Designing a minibinder against a BLUF domain protein

The site studied here, on a BLUF domain-containing protein from an unclassified Brevundimonas, posed a problem of mixed chemistry. One helix presented hydrophobic side chains beside charged ones, and a neighbouring loop offered histidine, prolines and exposed backbone. A binder had to cover the nonpolar surface without leaving buried polar groups unpaired. All structures and binding outcomes below came from computational prediction, and none was measured in an assay.

Target sequence: MYRLIYVSDARGAAGANLFVLADILGASERNNRRDRLSGVLVQHDGRFLQQLEGARVDLDRLMGRLRVDPRHGDIRVLHDAPIAARTMHWPMAHPPLTPALKAFMIAPDPAIGAARVPEMLREAAAALPAAA

Starting binder, 87 residues: DDDDDFYFVFADGKKVKVTKKLNKKLKKHIKKILKKVKKYAKTEEEILKLVKKELKKFLKENGKKEVFDQKLLMIVFYEILDELAKQ

Co-folded model of the target and the binder:
């Protein structure tokens, strides 16, 4: 079981178009459900931030798709490491932004990403309805 | 605006065209939804119901009824919640 965290630029209309974001979230949910991936994605300041959990091969296949997706640019992996157990159970969650997430996404700092991002996303996801 | 038209893709593979102009209209409509929410809704459940009703109306009026989707609803809902938190 692995956790992967990346930041990317939301190219073109993807950063500003709510219909494009909805399409991205829907496609991601379908793909992640098929591949037994868990994910949380937020968008702010023309950037995506995503945390993913799943098997090595499924994460690698997803990242291969993302690198050729014109809606994502300049993908920067902040963290990719094994975890003892899955901590997220949504195929694709889109929690509301918190002040901490907004601040991080305006000026993403790779030096603190792995330590802070899981905490910030967990805090934001506390506002979501329970899974199931 | 550029001709950056995008397609909303359904699970069965159907595609529906969306435009920058439609998105701009939606953002203006969200401001109207926010005003109604402030006046008439007191709980998250009431806010979600009102947002859902207004989003469906918006899409129908713009000939895009089939674009209604749960992800789009939650995006608009969280935009409304975020704006409420600023005030």
């Amino acid at each position: 079981m692995y956790r992967l965290i990346y930041v990317s630029d939301a190219r073109g209309a993807a950063g500003a178009n709510l219909f494009v974001l909805a399409d991205i979230l829907g496609a991601s949910e379908r793909n992640n459900r098929r591949d037994r991936l868990s994910g949380v994605l937020v968008q702010h300041d023309g950037r995506f931030l995503q945390q993913l959990e799943g098997a090595r091969v499924d994460l690698d296949r997803l990242m291969g798709r993302l690198r050729v997706d014109p809606r994502h640019g300049d993908i920067r992996v902040l963290h990719d490491a094994p975890i003892a157990a899955r901590t997220m159970h949504w195929p694709m969650a889109h929690p509301p932004l918190t002040p901490a997430l907004k601040a991080f996404m305006i000026a993403p700092d790779p030096a603190i990403g792995a330590a802070r991002v899981p905490e910030m996303l967990r805090e934001a996801a506390a506002a979501l309805p329970a899974a199931a | 605006d550029d001709d950056d038209d995008f397609y909303f893709v359904f699970a069965d593979g159907k595609k529906v065209k969306v435009t920058k102009k439609l998105n701009k209209k939606l953002k203006k409509h969200i401001k109207k939804i926010l005003k109604k929410v402030k006046k008439y809704a007191k709980t998250e459940e009431e806010i979600l119901k009102l947002v859902k009703k207004e989003l469906k109306k918006f899409l129908k009026e713009n000939g895009k009824k089939e674009v209604f989707d749960q992800k789009l609803l939650m995006i608009v809902f969280y935009e409304i919640l975020d704006e409420l938190a600023k005030q």

In the starting model, the binder's first strand lay against target V20, A22 and D23, its first helix met target A16 through F19, and its third helix reached from target L18 to P96 and K102. Each candidate was made from, and compared with, the baseline, meaning the best design up to that point. Mutations always refer to the binder.

The first candidate, I30E in the first helix, was predicted to be tolerated. Isoleucine had only grazed target L18, and glutamate did the same. Binder E79 gained a contact with L18, while binder K27 lost its hydrogen bond to the backbone of target A16. Position 30 seemed too peripheral for the new charge to matter, and the baseline stood.

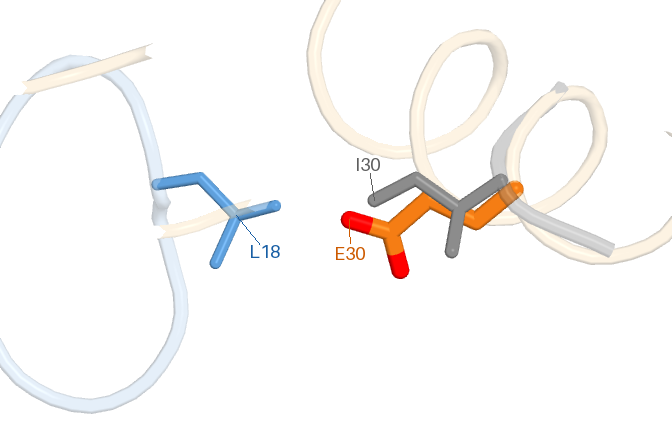
I30E beside target L18, with the old side chain in gray, the new one in orange and the target's residues in blue. Dashes in these pictures mark polar contacts in a single prediction; the text counts only contacts that most of the models share.

F6M, in the first strand, left predicted affinity about the same. Methionine rested against target A13 and V20 just as phenylalanine had, suggesting that this small nonpolar patch did not require a ring. The mutation was not kept.

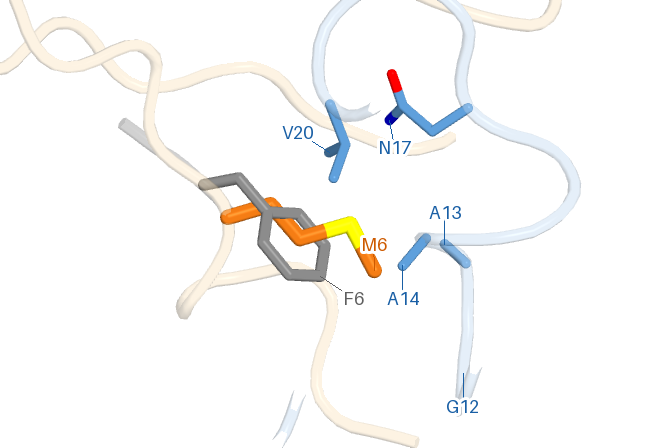
F6M with target A13, N17 and V20 among the residues drawn.

With L26V, in the first helix, predicted affinity fell sharply. Leucine had lain against target L18 and F19, whereas the variant could not be placed reliably on the target. Valine is shorter and its branched beta carbon suits helices poorly, so either lost reach or a disturbed helix could have been responsible.

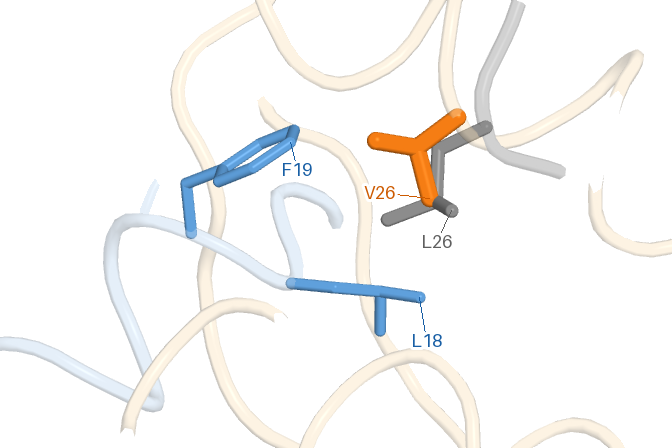
L26V, laid onto the earlier design's pose, beside target L18 and F19.

Y78R, in the third helix, was predicted to be severely damaging. Tyrosine had covered target H94, P96 and L128. Arginine instead formed a salt bridge with target E29 and a hydrogen bond to the backbone of target M92, and the binder adopted a different pose. These new polar contacts apparently did not compensate for the original fit.

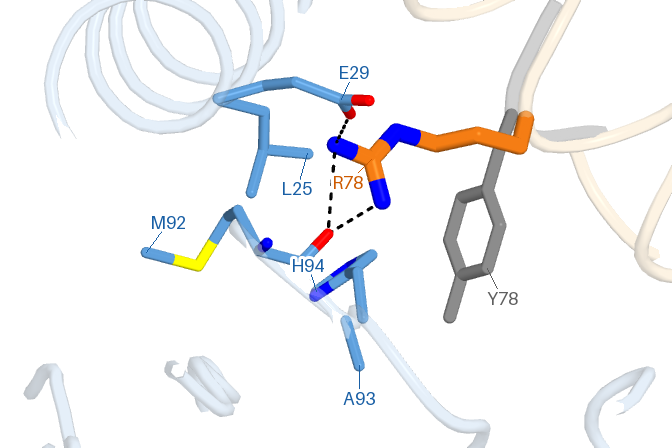
Y78R with target E29, M92 and H94, the old binder laid onto the new pose.

The candidate combining I75R and D82L, both in the third helix, was expected to be a far weaker binder. I75 had sat among target L18, L21, A22 and L25, and D82 had formed a salt bridge with target K102. No dependable pose emerged. Putting a charge into a hydrophobic patch and removing a charge pair were both plausible costs, but their shares could not be separated.

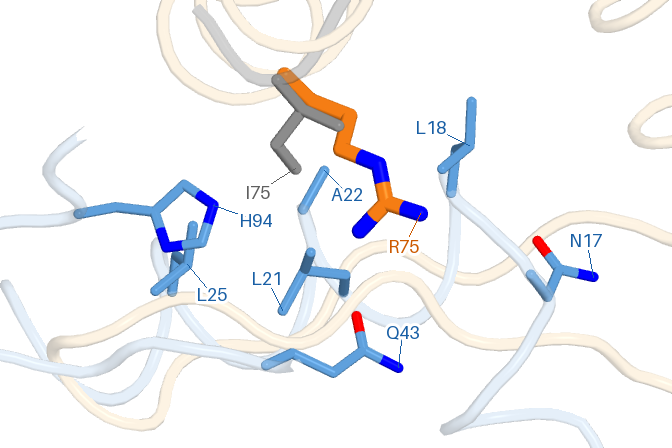
I75R, laid onto the earlier design's pose, near target L18, L21, A22 and L25.

F6Y made no appreciable difference to predicted binding. Tyrosine preserved the contacts with target A13 and V20, so the added hydroxyl seemed to be accommodated without contributing. The starting design remained the baseline.

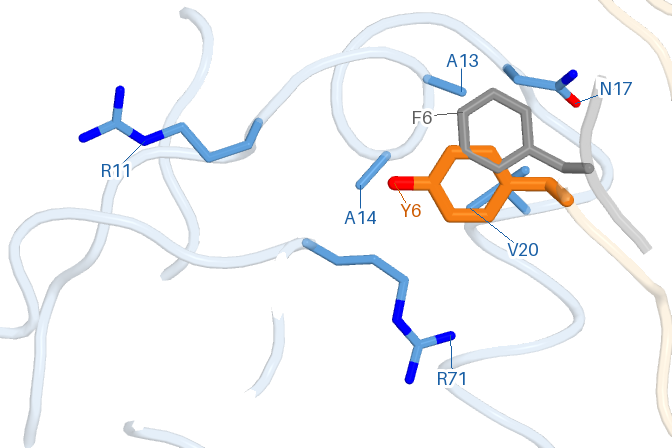
F6Y with target A13, N17 and V20 among the residues drawn.

Together, L22V and N23Q in the first helix were predicted to bind much worse. Binder L22 had pressed against target F19, while N23 had touched target N17 and hydrogen-bonded to the backbone of target A16 and L18. The model gave no trustworthy placement for the variant. One side chain had shortened and its neighbour had lengthened, and this candidate could not show which mattered.

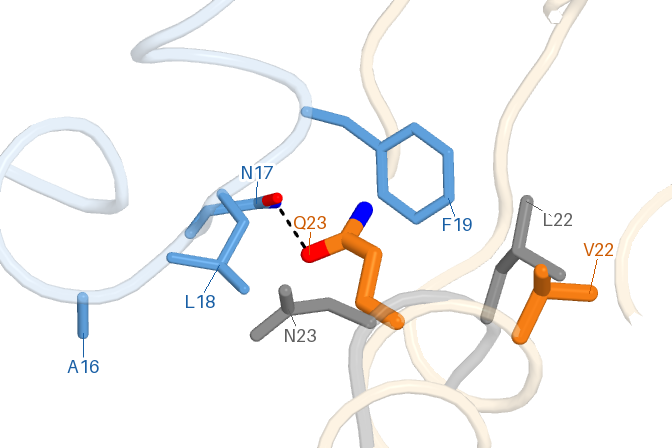
L22V and N23Q with target A16, N17, L18 and F19.

K20Y was predicted to be strongly damaging. The lysine, in the first helix, had made only glancing contact with target N17, yet the variant had no well-defined pose. The contacts did not explain this result.

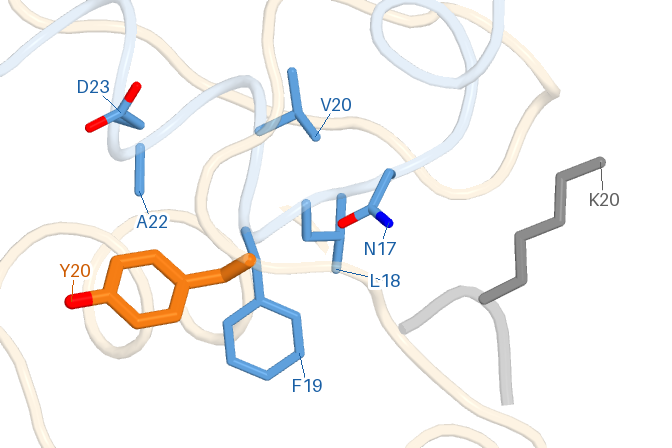
K20Y, laid onto the earlier design's pose, near target N17, F19 and D23.

Predicted affinity dropped steeply with N23S. The asparagine amide had bonded to the backbone of target A16 and L18, and with serine the binding pose became uncertain. Serine is also polar, but its single hydroxyl was probably too short to bridge the same backbone groups.

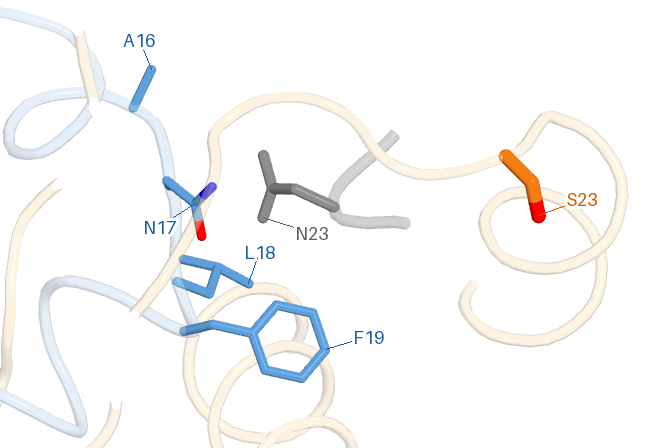
N23S, laid onto the earlier design's pose, beside target A16 through F19.

K71F, in the third helix, was predicted to be advantageous. Lysine had lain along target A22, L25 and E29, forming a salt bridge with E29. Phenylalanine gave up the bridge but still touched those residues, and added target G26, M92 and H94. Because glycine leaves room on a helix surface, the flat ring could plausibly settle there and span the gap to the loop. This candidate became the baseline.

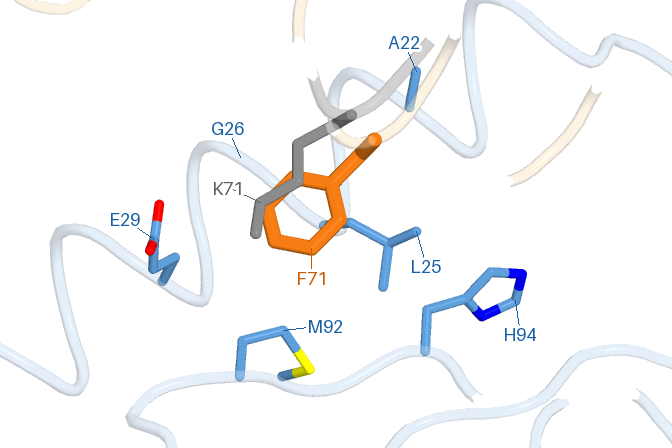
K71F among target A22, L25, G26, E29, M92 and H94.

The Y78L candidate was predicted to bind far more weakly. In the new baseline, tyrosine lay across target H94, P95 and P96, whereas leucine missed P95. Binder F71 also lost target M92, and binder F8 lost target D23. Leucine offers neither a flat face nor a polar group, which may have made it a poor partner for this loop.

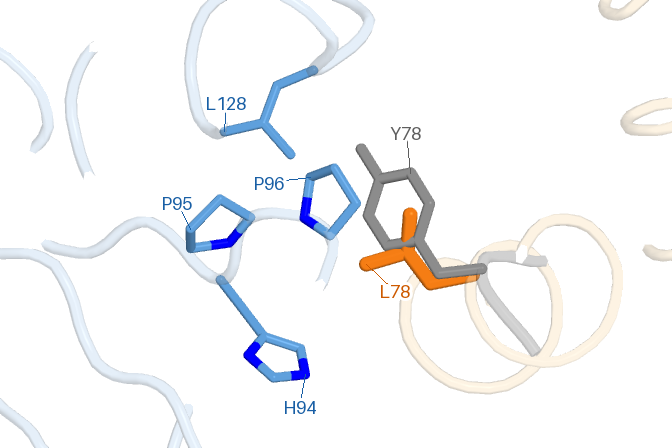
Y78L beside target H94, P95, P96 and L128.

When F8R in the first strand was paired with F71M, predicted affinity fell. Arginine retained the contacts of F8 with target A22 and D23 and added target F19, without forming a salt bridge. Methionine kept target A22, L25 and E29 but lost G26, M92 and H94. The reduced coverage was a likely cause, although the arginine may have contributed.

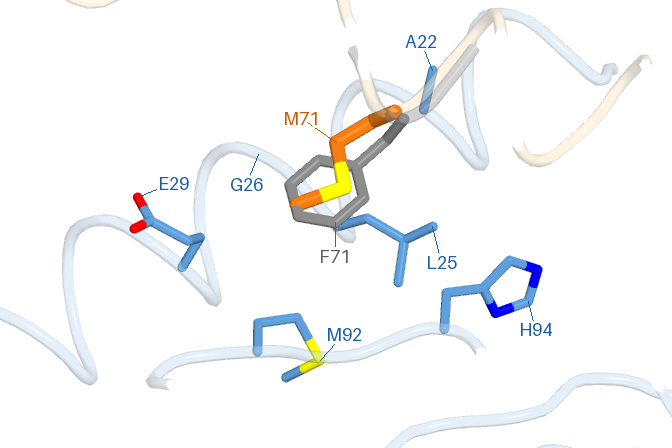
F71M with target A22, L25, G26, E29, M92 and H94.

The pair F8M and K27R was predicted to be tolerated. Methionine exchanged target A22 for F19 while staying against D23. In the first helix, arginine reproduced the lysine's hydrogen bond to the backbone of target A16 and its contact with target L18. Both replacements seemed to do much the same work as the originals, and neither was retained.

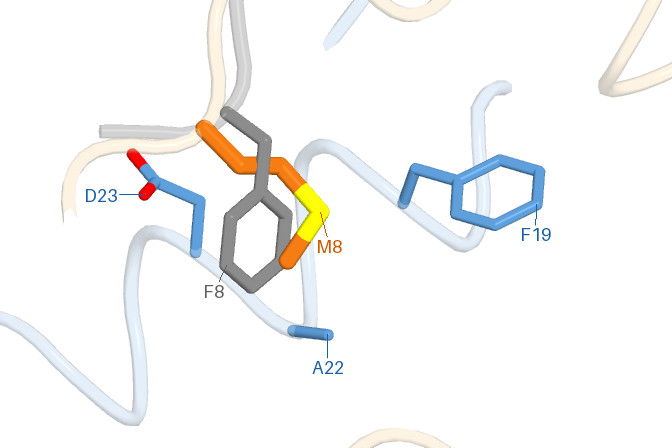
F8M beside target F19, A22 and D23.

With V9T, in the first strand, predicted affinity rose. Threonine, like valine, bonded to target D23 through its backbone, so the local contacts did not explain the gain. Elsewhere, binder Y78 acquired a hydrogen bond to the backbone of target H94, perhaps reflecting a small adjustment of the complex. Threonine keeps the branched shape that suits strands while being more polar. V9T joined K71F in the baseline.

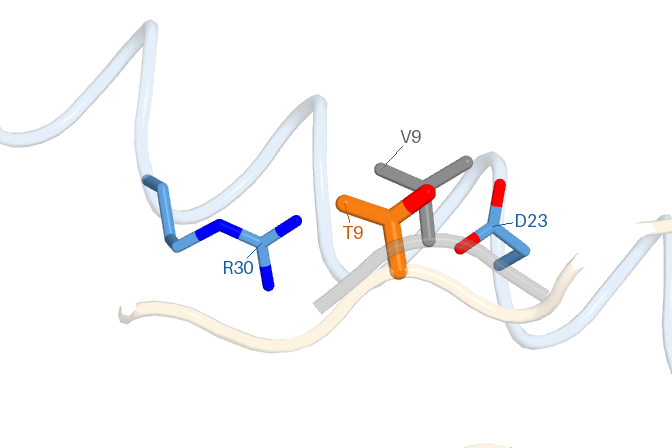
V9T with target D23 and R30.

N23Q alone was predicted to bind about as well as this baseline, and was not adopted. Glutamine kept the hydrogen bonds to the backbone of target A16 and L18 and the contact with N17. It lost target F19, and binder K27 lost its hold on target A16 and L18. An amide of either length therefore seemed to serve. This cast suspicion on L22V in the earlier pair, although the baseline had since changed.

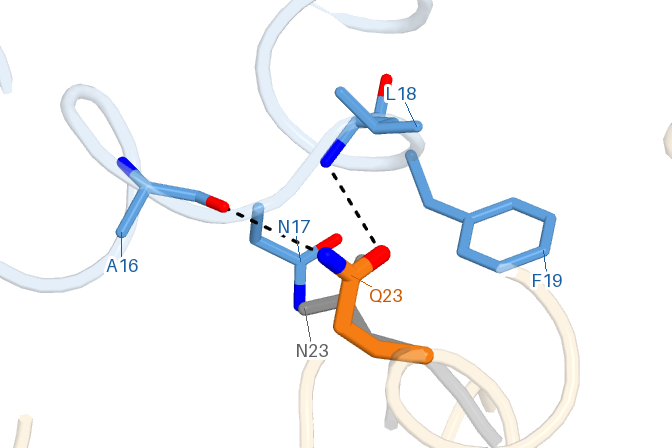
N23Q beside target A16, N17, L18 and F19.

F71V was expected to be a much weaker binder. Valine touched only target A22 and L25, giving up G26, E29, M92 and H94, and the hydrogen bond from binder Y78 to target H94 disappeared. Hydrophobicity without reach appeared insufficient here.

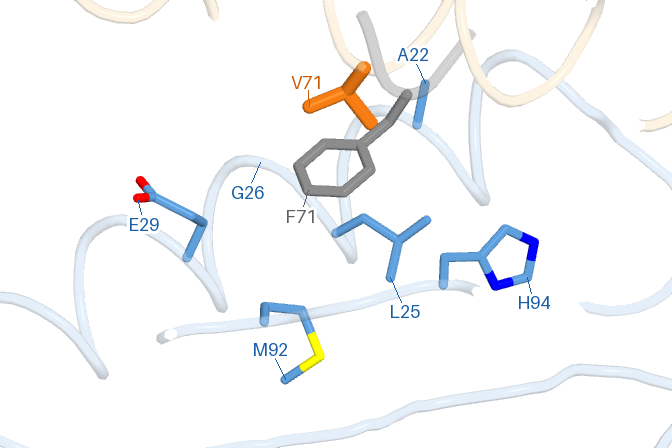
F71V with target A22, L25, G26, E29, M92 and H94.

Combining F71M with I75V lowered predicted affinity greatly. Methionine stayed on the target helix but did not reach M92 or H94, and valine kept target L18, L21 and A22 but lost L25. Binder Y78 lost its hydrogen bond to target H94 while gaining contact with L128, and binder A11 met target R30. Thinner packing at both positions probably outweighed these additions, though neither mutation was tested alone.

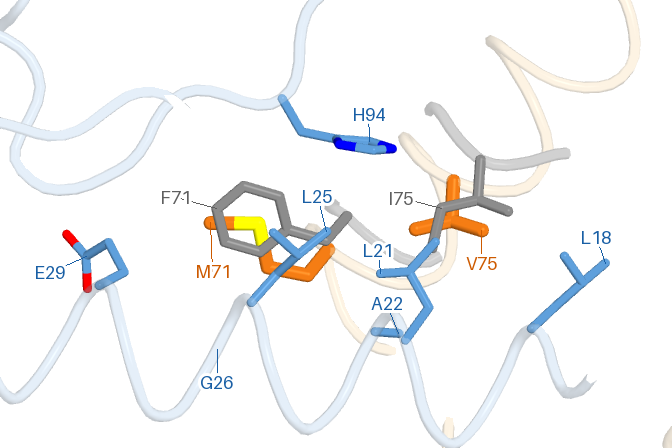
F71M and I75V with target L18, L21, A22, L25, G26, E29 and H94.

For F71E, the prediction was far weaker binding. Like valine, glutamate retained only target A22 and L25, and binder Y78 again lost its bond to target H94. Besides covering less surface, it brought a negative charge near target E29, which was probably unfavorable.

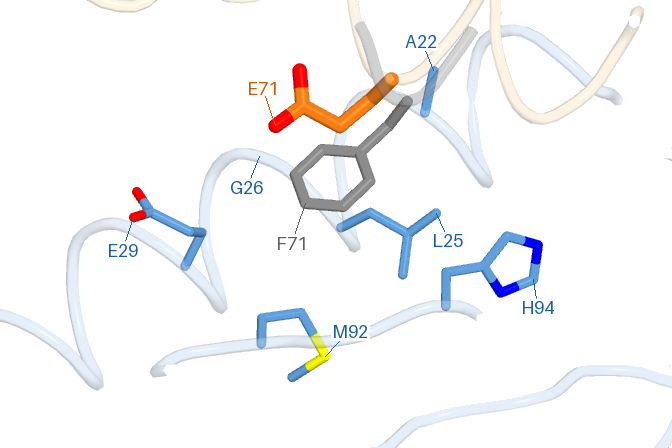
F71E with target A22, L25, G26, E29, M92 and H94.

The candidate carrying M74Q and Y78N, both in the third helix, was predicted to bind more tightly. Methionine had made no persistent contact, whereas glutamine lay against target H94. Tyrosine had covered target H94 through P96 and bonded to the H94 backbone. Asparagine bonded to the backbone of both H94 and P95 and still touched P96. Binder L81 also reached target P96, while F71 released H94. The two amides may have divided the tyrosine's work between packing and hydrogen bonding, but neither could be credited alone. Both entered the baseline.

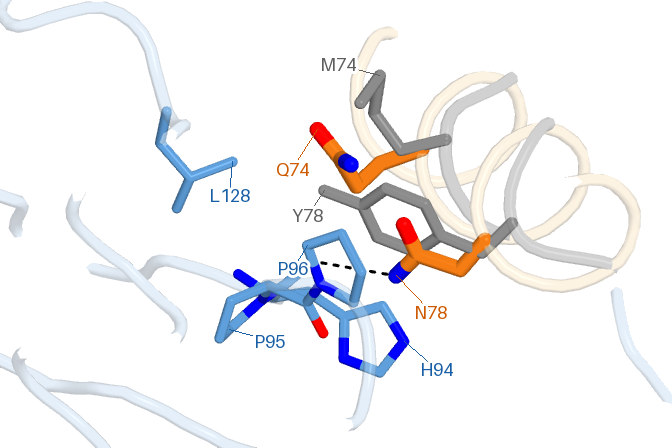
M74Q and Y78N beside target H94, P95, P96 and L128.

This was the best design overall. It carried V9T, K71F, M74Q and Y78N, had a confidently modelled interface, and was predicted to bind far better than the starting design.

Final binder: DDDDDFYFTFADGKKVKVTKKLNKKLKKHIKKILKKVKKYAKTEEEILKLVKKELKKFLKENGKKEVFDQFLLQIVFNEILDELAKQ

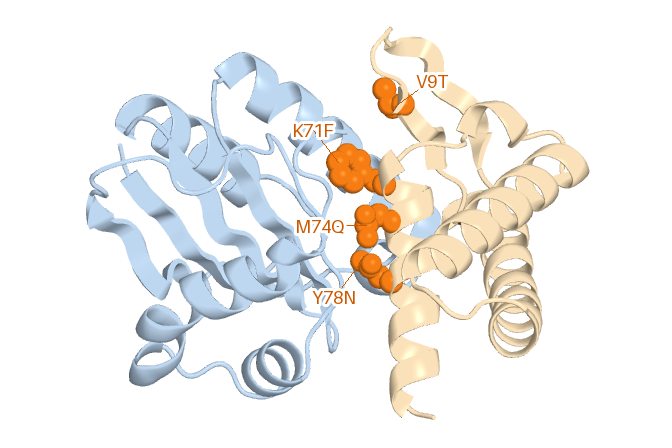
The final complex, with the target in pale blue, the binder in pale orange and side chains that differ from the start as orange spheres.

Taken together, the predictions favored full hydrophobic coverage of the target helix. Binder V18, L22, L26, L59, V67 and L72 surrounded target F19, I75 filled the patch from target L18 to L25, and phenylalanine at position 71 spanned from target L25 and G26 to M92. Every candidate that put a smaller or charged side chain at position 22, 26 or 75, or replaced F71, was predicted to bind worse, although several carried a second mutation.

Around that core, the predictions favored polar groups able to reach the target's backbone: an amide at binder position 23 for target A16 and L18, and asparagine at 78, accompanied by glutamine at 74, for the loop at target H94 and P95. Threonine was preferred to valine at position 9, and the final model retained the salt bridge from binder D82 to target K102. Positions 6 and 30 accepted the substitutions tried, as did F8M with K27R. Serine at 23, tyrosine at 20, and leucine or arginine at 78 were the other choices that the predictions argued against.